A binder at this site on a bacterial class I SAM-dependent methyltransferase must cover exposed aromatic and aliphatic side chains while accommodating the charged groups among them. The starting design is a 64-residue helical minibinder. All structures and binding outcomes here are computed, not measured.

Target sequence: MQSRVVRPEILDTLEPDDPGAVANRRDLRFLNRFMGNWAWIARQVRKYYQPGRKIVEIGAGEGDLGRYLFEKIPELQERDYTGLDLWQRPPDWPEAGLWRQEDLLTASWNPGPDLLVSNLLLHQFEDGDLKALGEKMAHLPVWIINEPLRVGWAVWGLAAMRPFGLHPVSWHDGRVSIGAGFRGREIADLLGADRNGRKCKIVSDIRGAYRMVSWLEN

Starting binder: SLIDKVLDQEDKDKIDEKIDELTEIVEKAIEESGGDPKVTPALAGIFFALAASIIASYIKKKLQ

Folding the sequences together gives this model.
């Protein structure tokens, strides 16, 4: 997998209540647990968050990550956490929690949060959009980003799930996501994660995760 | 999925712990190899086979 390829997903053609879409969302919850994505994000949030600091989760979807963070981080105040997505606020989103039903690419970040959290979202965007997004986010103190690692053997992880009932939509779209994933310093270069006063740390995981934290320094 | 139909939250947490332990072992082996491009895919294959075996063992216990 030498270069990043962004392709249409089957999920994009399905109604939200389609059995394939429902199954895909269930499979993504398992993948997030198996890959350790939610646990890693929680550790980063605990490191940088204090009550009163503002968090925005982009691509918040049905709110699974937000609910996980509220459960695992006792000091996390609902009023400090905003979900941002094209989708409407989930019915079970916390009462004091905030929601922005907006397009990420046109959203305003003035004022912006102290922590931006993104899980399995940014691989869906072309390089030009990521560069533009990075410029808009450049002034935000902390970025916490988790994405697919673009390596051929990551497909073996999806294949290993098939005997356990991985839905065909998840099999197809998961492979598309791996091909759209990141390697090396790619997301840092696209977003500007270590330019203009920013530093970053990138780690990858044998489970197929590409993880980055970026922060502003004086 | 079969995992959601059969396994409760306690099972899933225990599986997560075992997979985290396995991940640490495999990542150490990759590091000791210097990130060899032939070794890393082989260790990934072993990792996924063992991870699947762990999950299957918990499913088997619940179906008895």
């Amino acid at each position: 997998m030498q270069s990043r390829v962004v392709r249409p997903e089957i999920l994009d053609t399905l109604e939200p209540d389609d059995p394939g879409a429902v199954a895909n969302r269930r499979d993504l919850r398992f993948l997030n647990r198996f890959m350790g994505n939610w646990a890693w994000i929680a550790r980063q949030v605990r490191k940088y968050y204090q009550p009163g600091r503002k968090i925005v989760e982009i691509g918040a979807g049905e709110g699974d990550l937000g609910r996980y963070l509220f459960e695992k981080i006792p000091e996390l105040q609902e009023r400090d956490y905003t979900g941002l997505d094209l989708w409407q606020r989930p019915p079970d989103w916390p009462e004091a929690g905030l929601w922005r039903q907006e397009d990420l690419l046109t959203a305003s970040w003035n004022p912006g949060p102290d922590l931006l959290v993104s899980n399995l979202l940014l691989h869906q965007f072309e390089d030009g959009d990521l560069k533009a997004l990075g410029e808009k986010m450049a002034h935000l103190p902390v970025w916490i980003i988790n994405e697919p690692l673009r390596v051929g053997w990551a497909v073996w992880g999806l294949a290993a799930m098939r005997p356990f009932g991985l839905h065909p939509v998840s099999w197809h779209d998961g492979r598309v996501s791996i091909g759209a994933g990141f390697r090396g310093r790619e997301i840092a270069d696209l977003l500007g994660a270590d330019r203009n006063g920013r530093k970053c740390k990138i780690v990858s995981d044998i489970r197929g995760a590409y993880r980055m934290v970026s922060w502003l320094e004086n | 999925s079969l995992i959601d139909k059969v396994l409760d939250q306690e099972d899933k947490d225990k599986i997560d712990e075992k997979i985290d332990e396995l991940t640490e072992i495999v990542e150490k082996a990759i590091e000791e190899s210097g990130g060899d491009p032939k070794v890393t895919p082989a260790l990934a294959g072993i990792f996924f086979a063992l991870a699947a075996s762990i999950i299957a063992s918990y499913i088997k216990k619940k179906l008895q």

Each variant edits the template, the best binder so far, and is compared with it.

## Variant 1: Ile3Lys + Gln9His + Ile19Asp

Binder Ile3 rests against target Phe30 and Phe164, Gln9 grazes target Arg33, and Ile19 meets target Phe34. There is reason to expect that these edits make binding much weaker. No reliable pose emerges. Placing charges against aromatic rings is a plausible cause, although the edits are not tested separately.

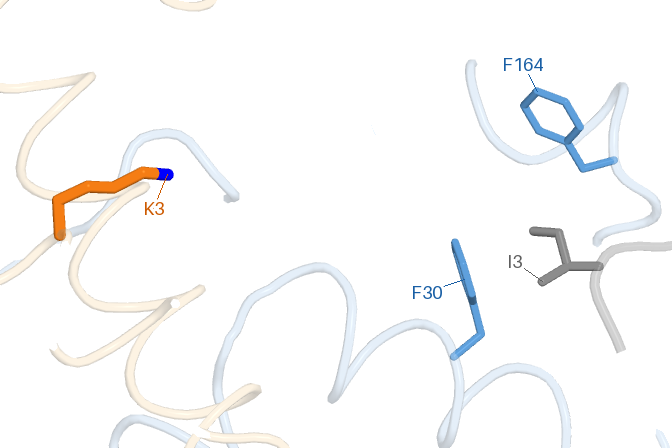
Ile3Lys, overlaid on the template's pose near target Phe30 and Phe164, with the old side chain gray, the new one orange and target residues blue. Only one of the repeated predictions is pictured each time, with dashes for its possible hydrogen bonds; the text follows the consensus of the predictions, so the two can differ.

## Variant 2: Ile55Met

Binder Ile55 lies against target Phe34 and Phe164. With Ile55Met, predicted binding holds steady. Methionine keeps Phe164 and trades Phe34 for target Phe30, while binder Leu2 loses its backbone hydrogen bond to Phe164. The aromatic patch seems to accept either hydrophobic shape. The template is unchanged.

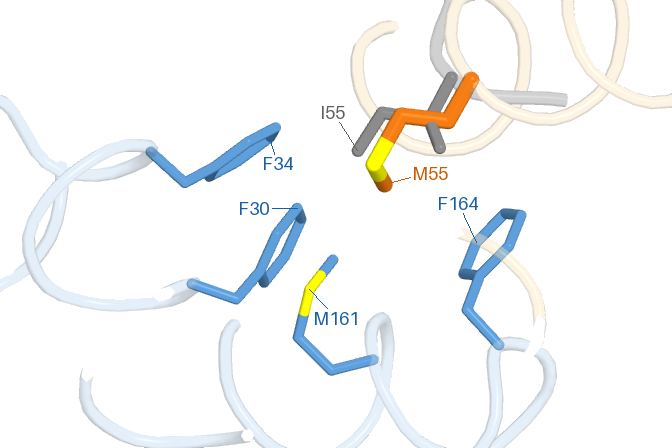
Ile55Met with target Phe30, Phe34, Met161 and Phe164.

## Variant 3: Glu27Gln

Binder Glu27 touches target Ile206 and hydrogen-bonds to its backbone, but sits near the like charge of target Asp205. With Glu27Gln, the modelled binder appears to bind more tightly. Glutamine retains the Ile206 interactions, contacts Asp205 and adds a hydrogen bond to the backbone of target Ser204. The neutral amide probably relieves repulsion while preserving hydrogen bonding. This variant becomes the template.

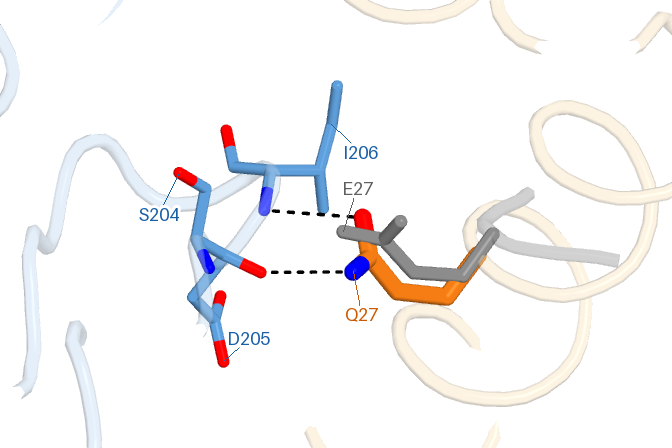
Glu27Gln with target Ser204, Asp205 and Ile206.

## Variant 4: Ala44Arg

Binder Ala44, in the third helix, nestles against target Trp153 and Ile206. Predicted binding deteriorates sharply with Ala44Arg, and the complex has no dependable geometry. A long, charged side chain probably cannot fit the nonpolar space that a methyl group occupies.

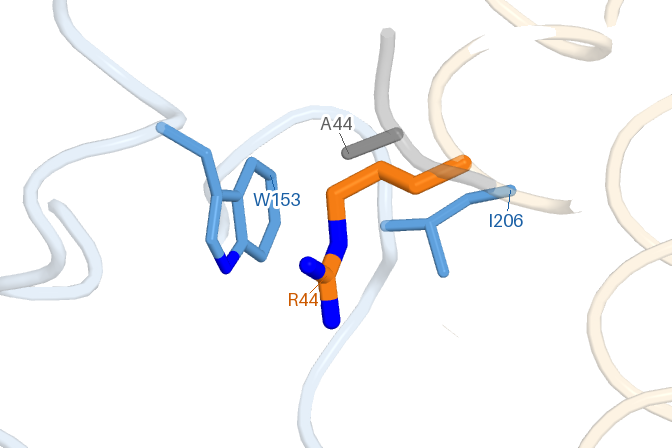
Ala44Arg with target Trp153 and Ile206.

## Variant 5: Leu2Val

Binder Leu2 contacts target Phe164 and forms a backbone hydrogen bond with it. The Leu2Val variant is predicted to bind about equally. Valine only brushes the residue, suggesting that this contact near the binder's terminus contributes little. Leucine stays.

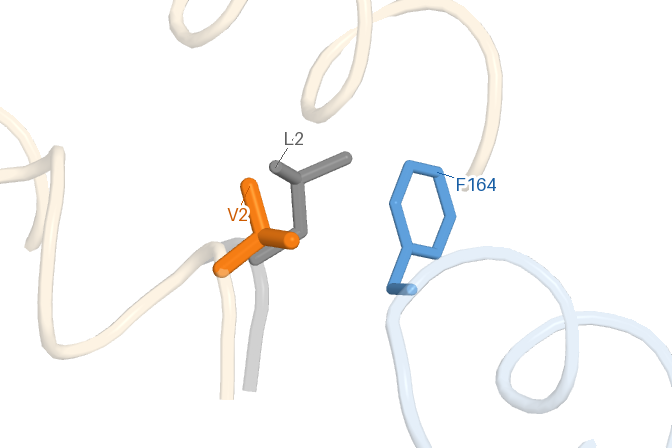
Leu2Val with target Phe164.

## Variant 6: Lys12Met + Asp16Glu + Thr23Val

In the binder's second helix, Lys12 skims target Arg33, Asp16 forms a salt bridge with it, and Thr23 leans on target Arg207. With these edits in place, the binder is predicted to outbind the template by a wide margin.

Met12 lies against target Phe30 and Arg33, Glu16 preserves the salt bridge, and Val23 reaches target Ile206 as well as Arg207. Binder Asp13 also gains a salt bridge to target Lys72. Added nonpolar contact and the removal of a positive charge near Arg33 may both help, but this comparison cannot apportion credit. All three edits enter the template.

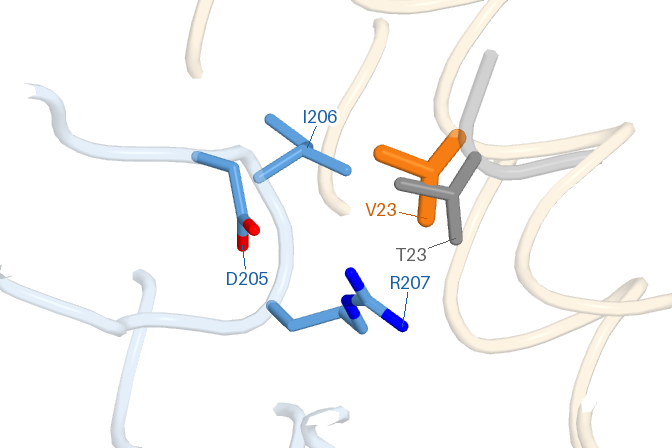
Thr23Val with target Asp205, Ile206 and Arg207.

## Variant 7: Ser1Asp + Phe48Ile + Ile55Arg

Binder Ser1 touches target Gly165. Binder Phe48 spans target Phe34, Trp156, Gly157 and Arg207, while Ile55 sits among target Phe30, Phe34, Met161 and Phe164. The calculations suggest that these edits make binding far weaker, and they yield no convincing pose. Removing a central ring and burying a charge could each disrupt the hydrophobic interface, though neither is isolated.

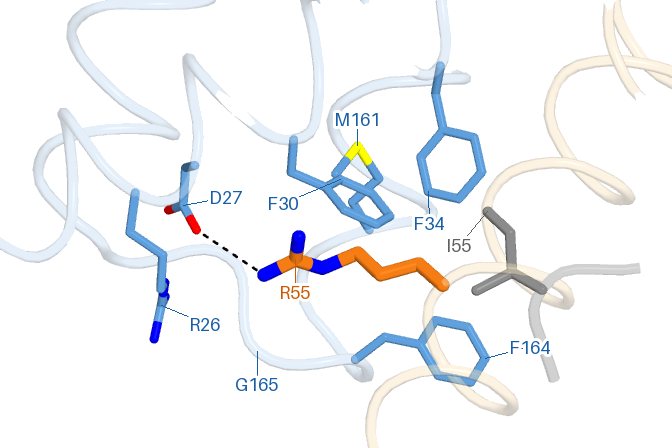
Ile55Arg with nearby target residues, including Phe30, Phe34, Met161 and Phe164.

## Variant 8: Asp4His

Binder Asp4 forms a salt bridge with target Arg26. With Asp4His, computed binding is essentially level. Histidine lies alongside Arg26 and hydrogen-bonds to it, so a polar contact apparently substitutes for the charge pair. The template keeps aspartate.

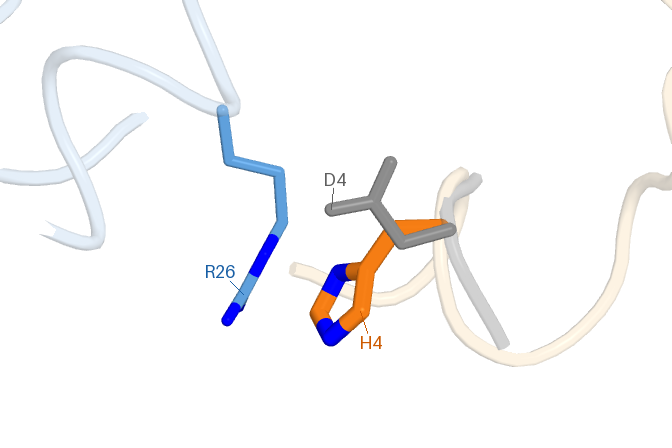
Asp4His with target Arg26.

## Variant 9: Ser1Ile + Glu16Arg + Ile59Ala

Binder Ser1 borders target Gly165, Glu16 pairs with target Arg33, and Ile59 covers target Phe164. With these edits, the modelled binder appears to bind much less tightly.

Ile1 gains contacts with target Asp27, Phe30, Phe164 and Leu166. However, Arg16 now places a positive charge beside Arg33, and Ala59 makes no lasting contact. Repulsion and lost packing plausibly outweigh the gains at the terminus, though their separate costs are unknown.

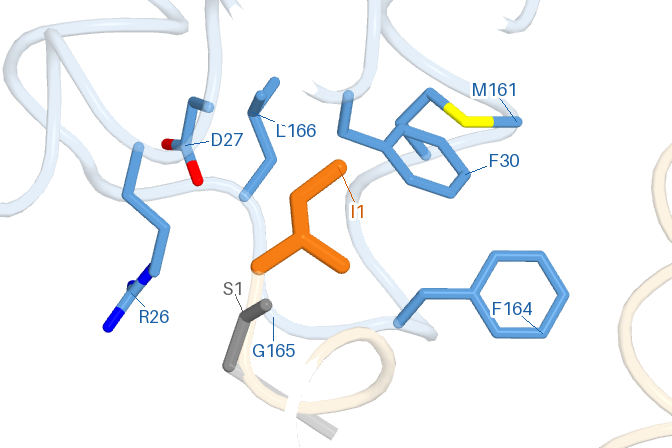
Ser1Ile with nearby target residues, including Asp27, Phe30, Phe164 and Leu166.

## Variant 10: Met12Gln

Binder Met12 rests on target Phe30 and Arg33. Predicted binding holds steady versus the template with Met12Gln. Glutamine exchanges that packing for a hydrogen bond to Arg33, which may compensate in this setting. Methionine is retained.

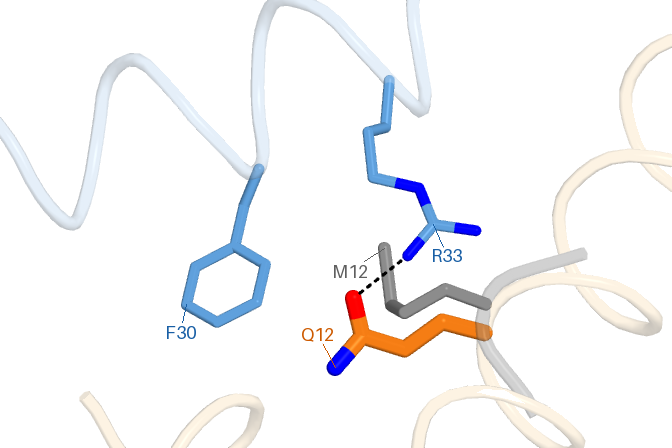
Met12Gln with target Phe30 and Arg33.

## Variant 11: Tyr58Phe

Binder Tyr58, in the third helix, has no persistent target contact. The Tyr58Phe variant is expected to bind about as well as the template. Phenylalanine also stays clear of the target, consistent with the hydroxyl having no interface role. The edit is not adopted.

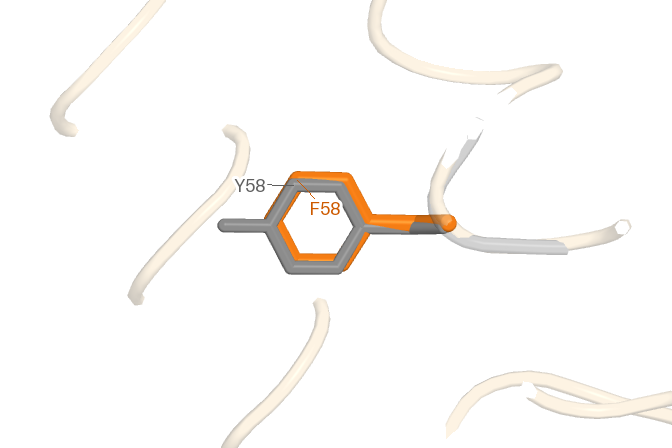
Tyr58Phe, with no target residue near enough to draw.

## Variant 12: Gln27Ile

Binder Gln27 contacts target Asp205 and hydrogen-bonds to the backbone of target Ile206. With Gln27Ile in place, the binder is predicted to fall far short of the template. No credible pose is found. Unlike glutamate and glutamine, isoleucine has no side-chain hydrogen-bonding group, and its branched shape may suit this polar edge poorly.

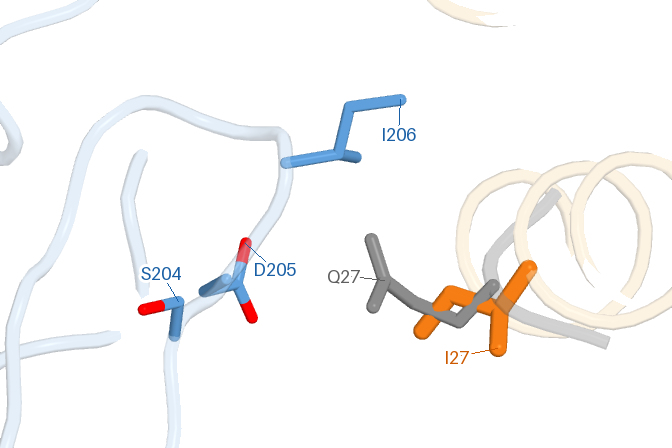
Gln27Ile with target Ser204, Asp205 and Ile206.

## Variant 13: Asp13Glu

Binder Asp13 forms salt bridges with target Arg33 and Lys72. There is reason to expect that Asp13Glu makes binding stronger. Yet glutamate loses both bridges and approaches the like charge of target Glu71, while binder Glu16 gains packing against Arg33. These contacts do not readily explain the improvement. This variant becomes the template.

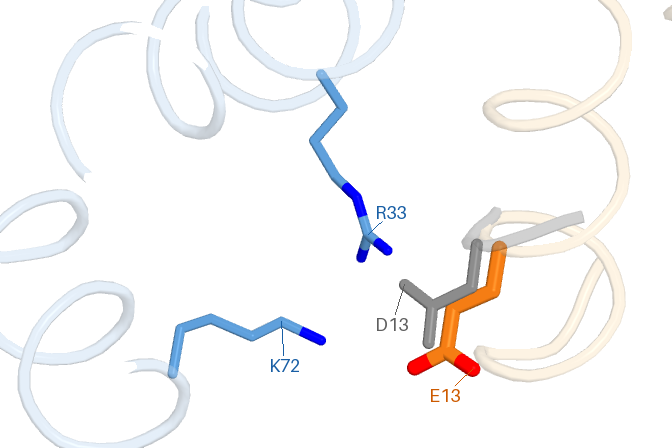
Asp13Glu with target Arg33 and Lys72.

## Variant 14: Val23Thr

Binder Val23 touches target Ile206 and Arg207. With Val23Thr, predicted binding barely moves. The similarly shaped threonine keeps only the Arg207 contact. This reversion suggests that valine was not the main source of the gain in variant 6, although the template has since changed. Valine stays.

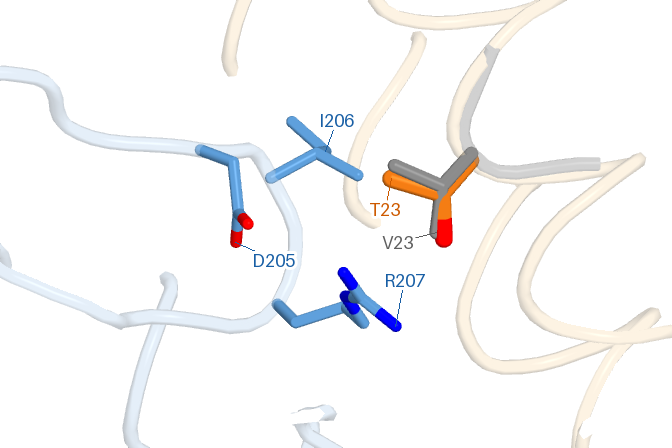
Val23Thr with target Asp205, Ile206 and Arg207.

## Variant 15: Met12Gln

In the current template, binder Met12 contacts target Phe30, Arg33 and Phe34. With Met12Gln, the modelled binder appears to bind less tightly. Glutamine retains only Phe30 and lacks the Arg33 hydrogen bond seen in variant 10. With Glu13 present, methionine apparently has more packing to lose and glutamine offers less in return. The edit is not carried forward.

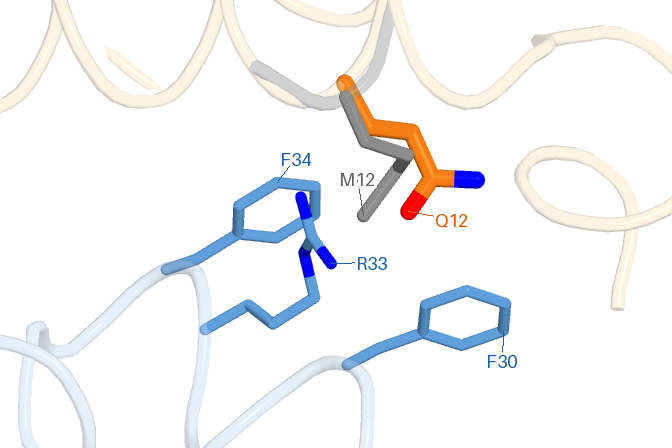
Met12Gln with target Phe30, Arg33 and Phe34.

## The resulting design

The best design overall is variant 13, carrying Lys12Met + Asp13Glu + Asp16Glu + Thr23Val + Glu27Gln. It is predicted to bind far better than the starting design, with a confidently modelled interface.

Final binder: SLIDKVLDQEDMEKIEEKIDELVEIVQKAIEESGGDPKVTPALAGIFFALAASIIASYIKKKLQ

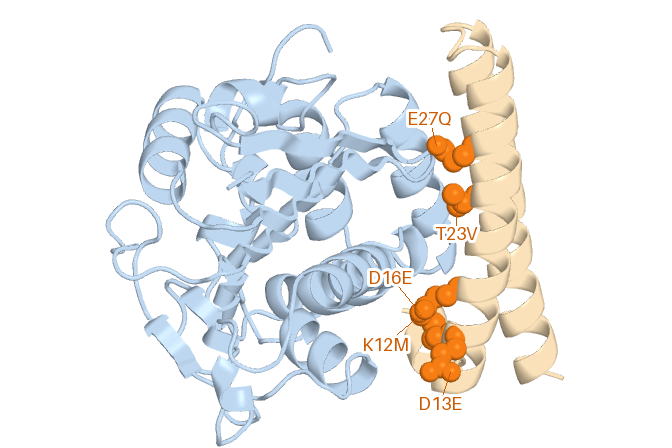
The final complex, with the target pale blue, the binder pale orange and side chains that differ from the start as orange spheres.

## What the predictions favor

The predictions favor a continuous hydrophobic face. Binder Ile3, Met12, Ile19, Ile55 and Ile59 cover the target's Phe30, Phe34 and Phe164 patch, while Pro41, Ala44 and Phe48 meet the surface around target Trp153 and Trp156. Binder position 44 appears to need a small side chain, and position 55 accepts isoleucine or methionine. Every variant that adds a charge to this face fares much worse in the calculations, although most carry other edits too.

At the polar margin, glutamine is preferred at binder position 27, where it hydrogen-bonds to the target backbone without repelling target Asp205. Acidic binder residues 16 and 20 complement target Arg33 and Arg207, and glutamate is favored at position 13 for unclear reasons. Binder positions 2, 4, 23 and 58 tolerate the substitutions tried. The changes to avoid are bulk or charge in the nonpolar contacts, a branched hydrophobe at binder position 27 and, probably, a positive charge facing target Arg33.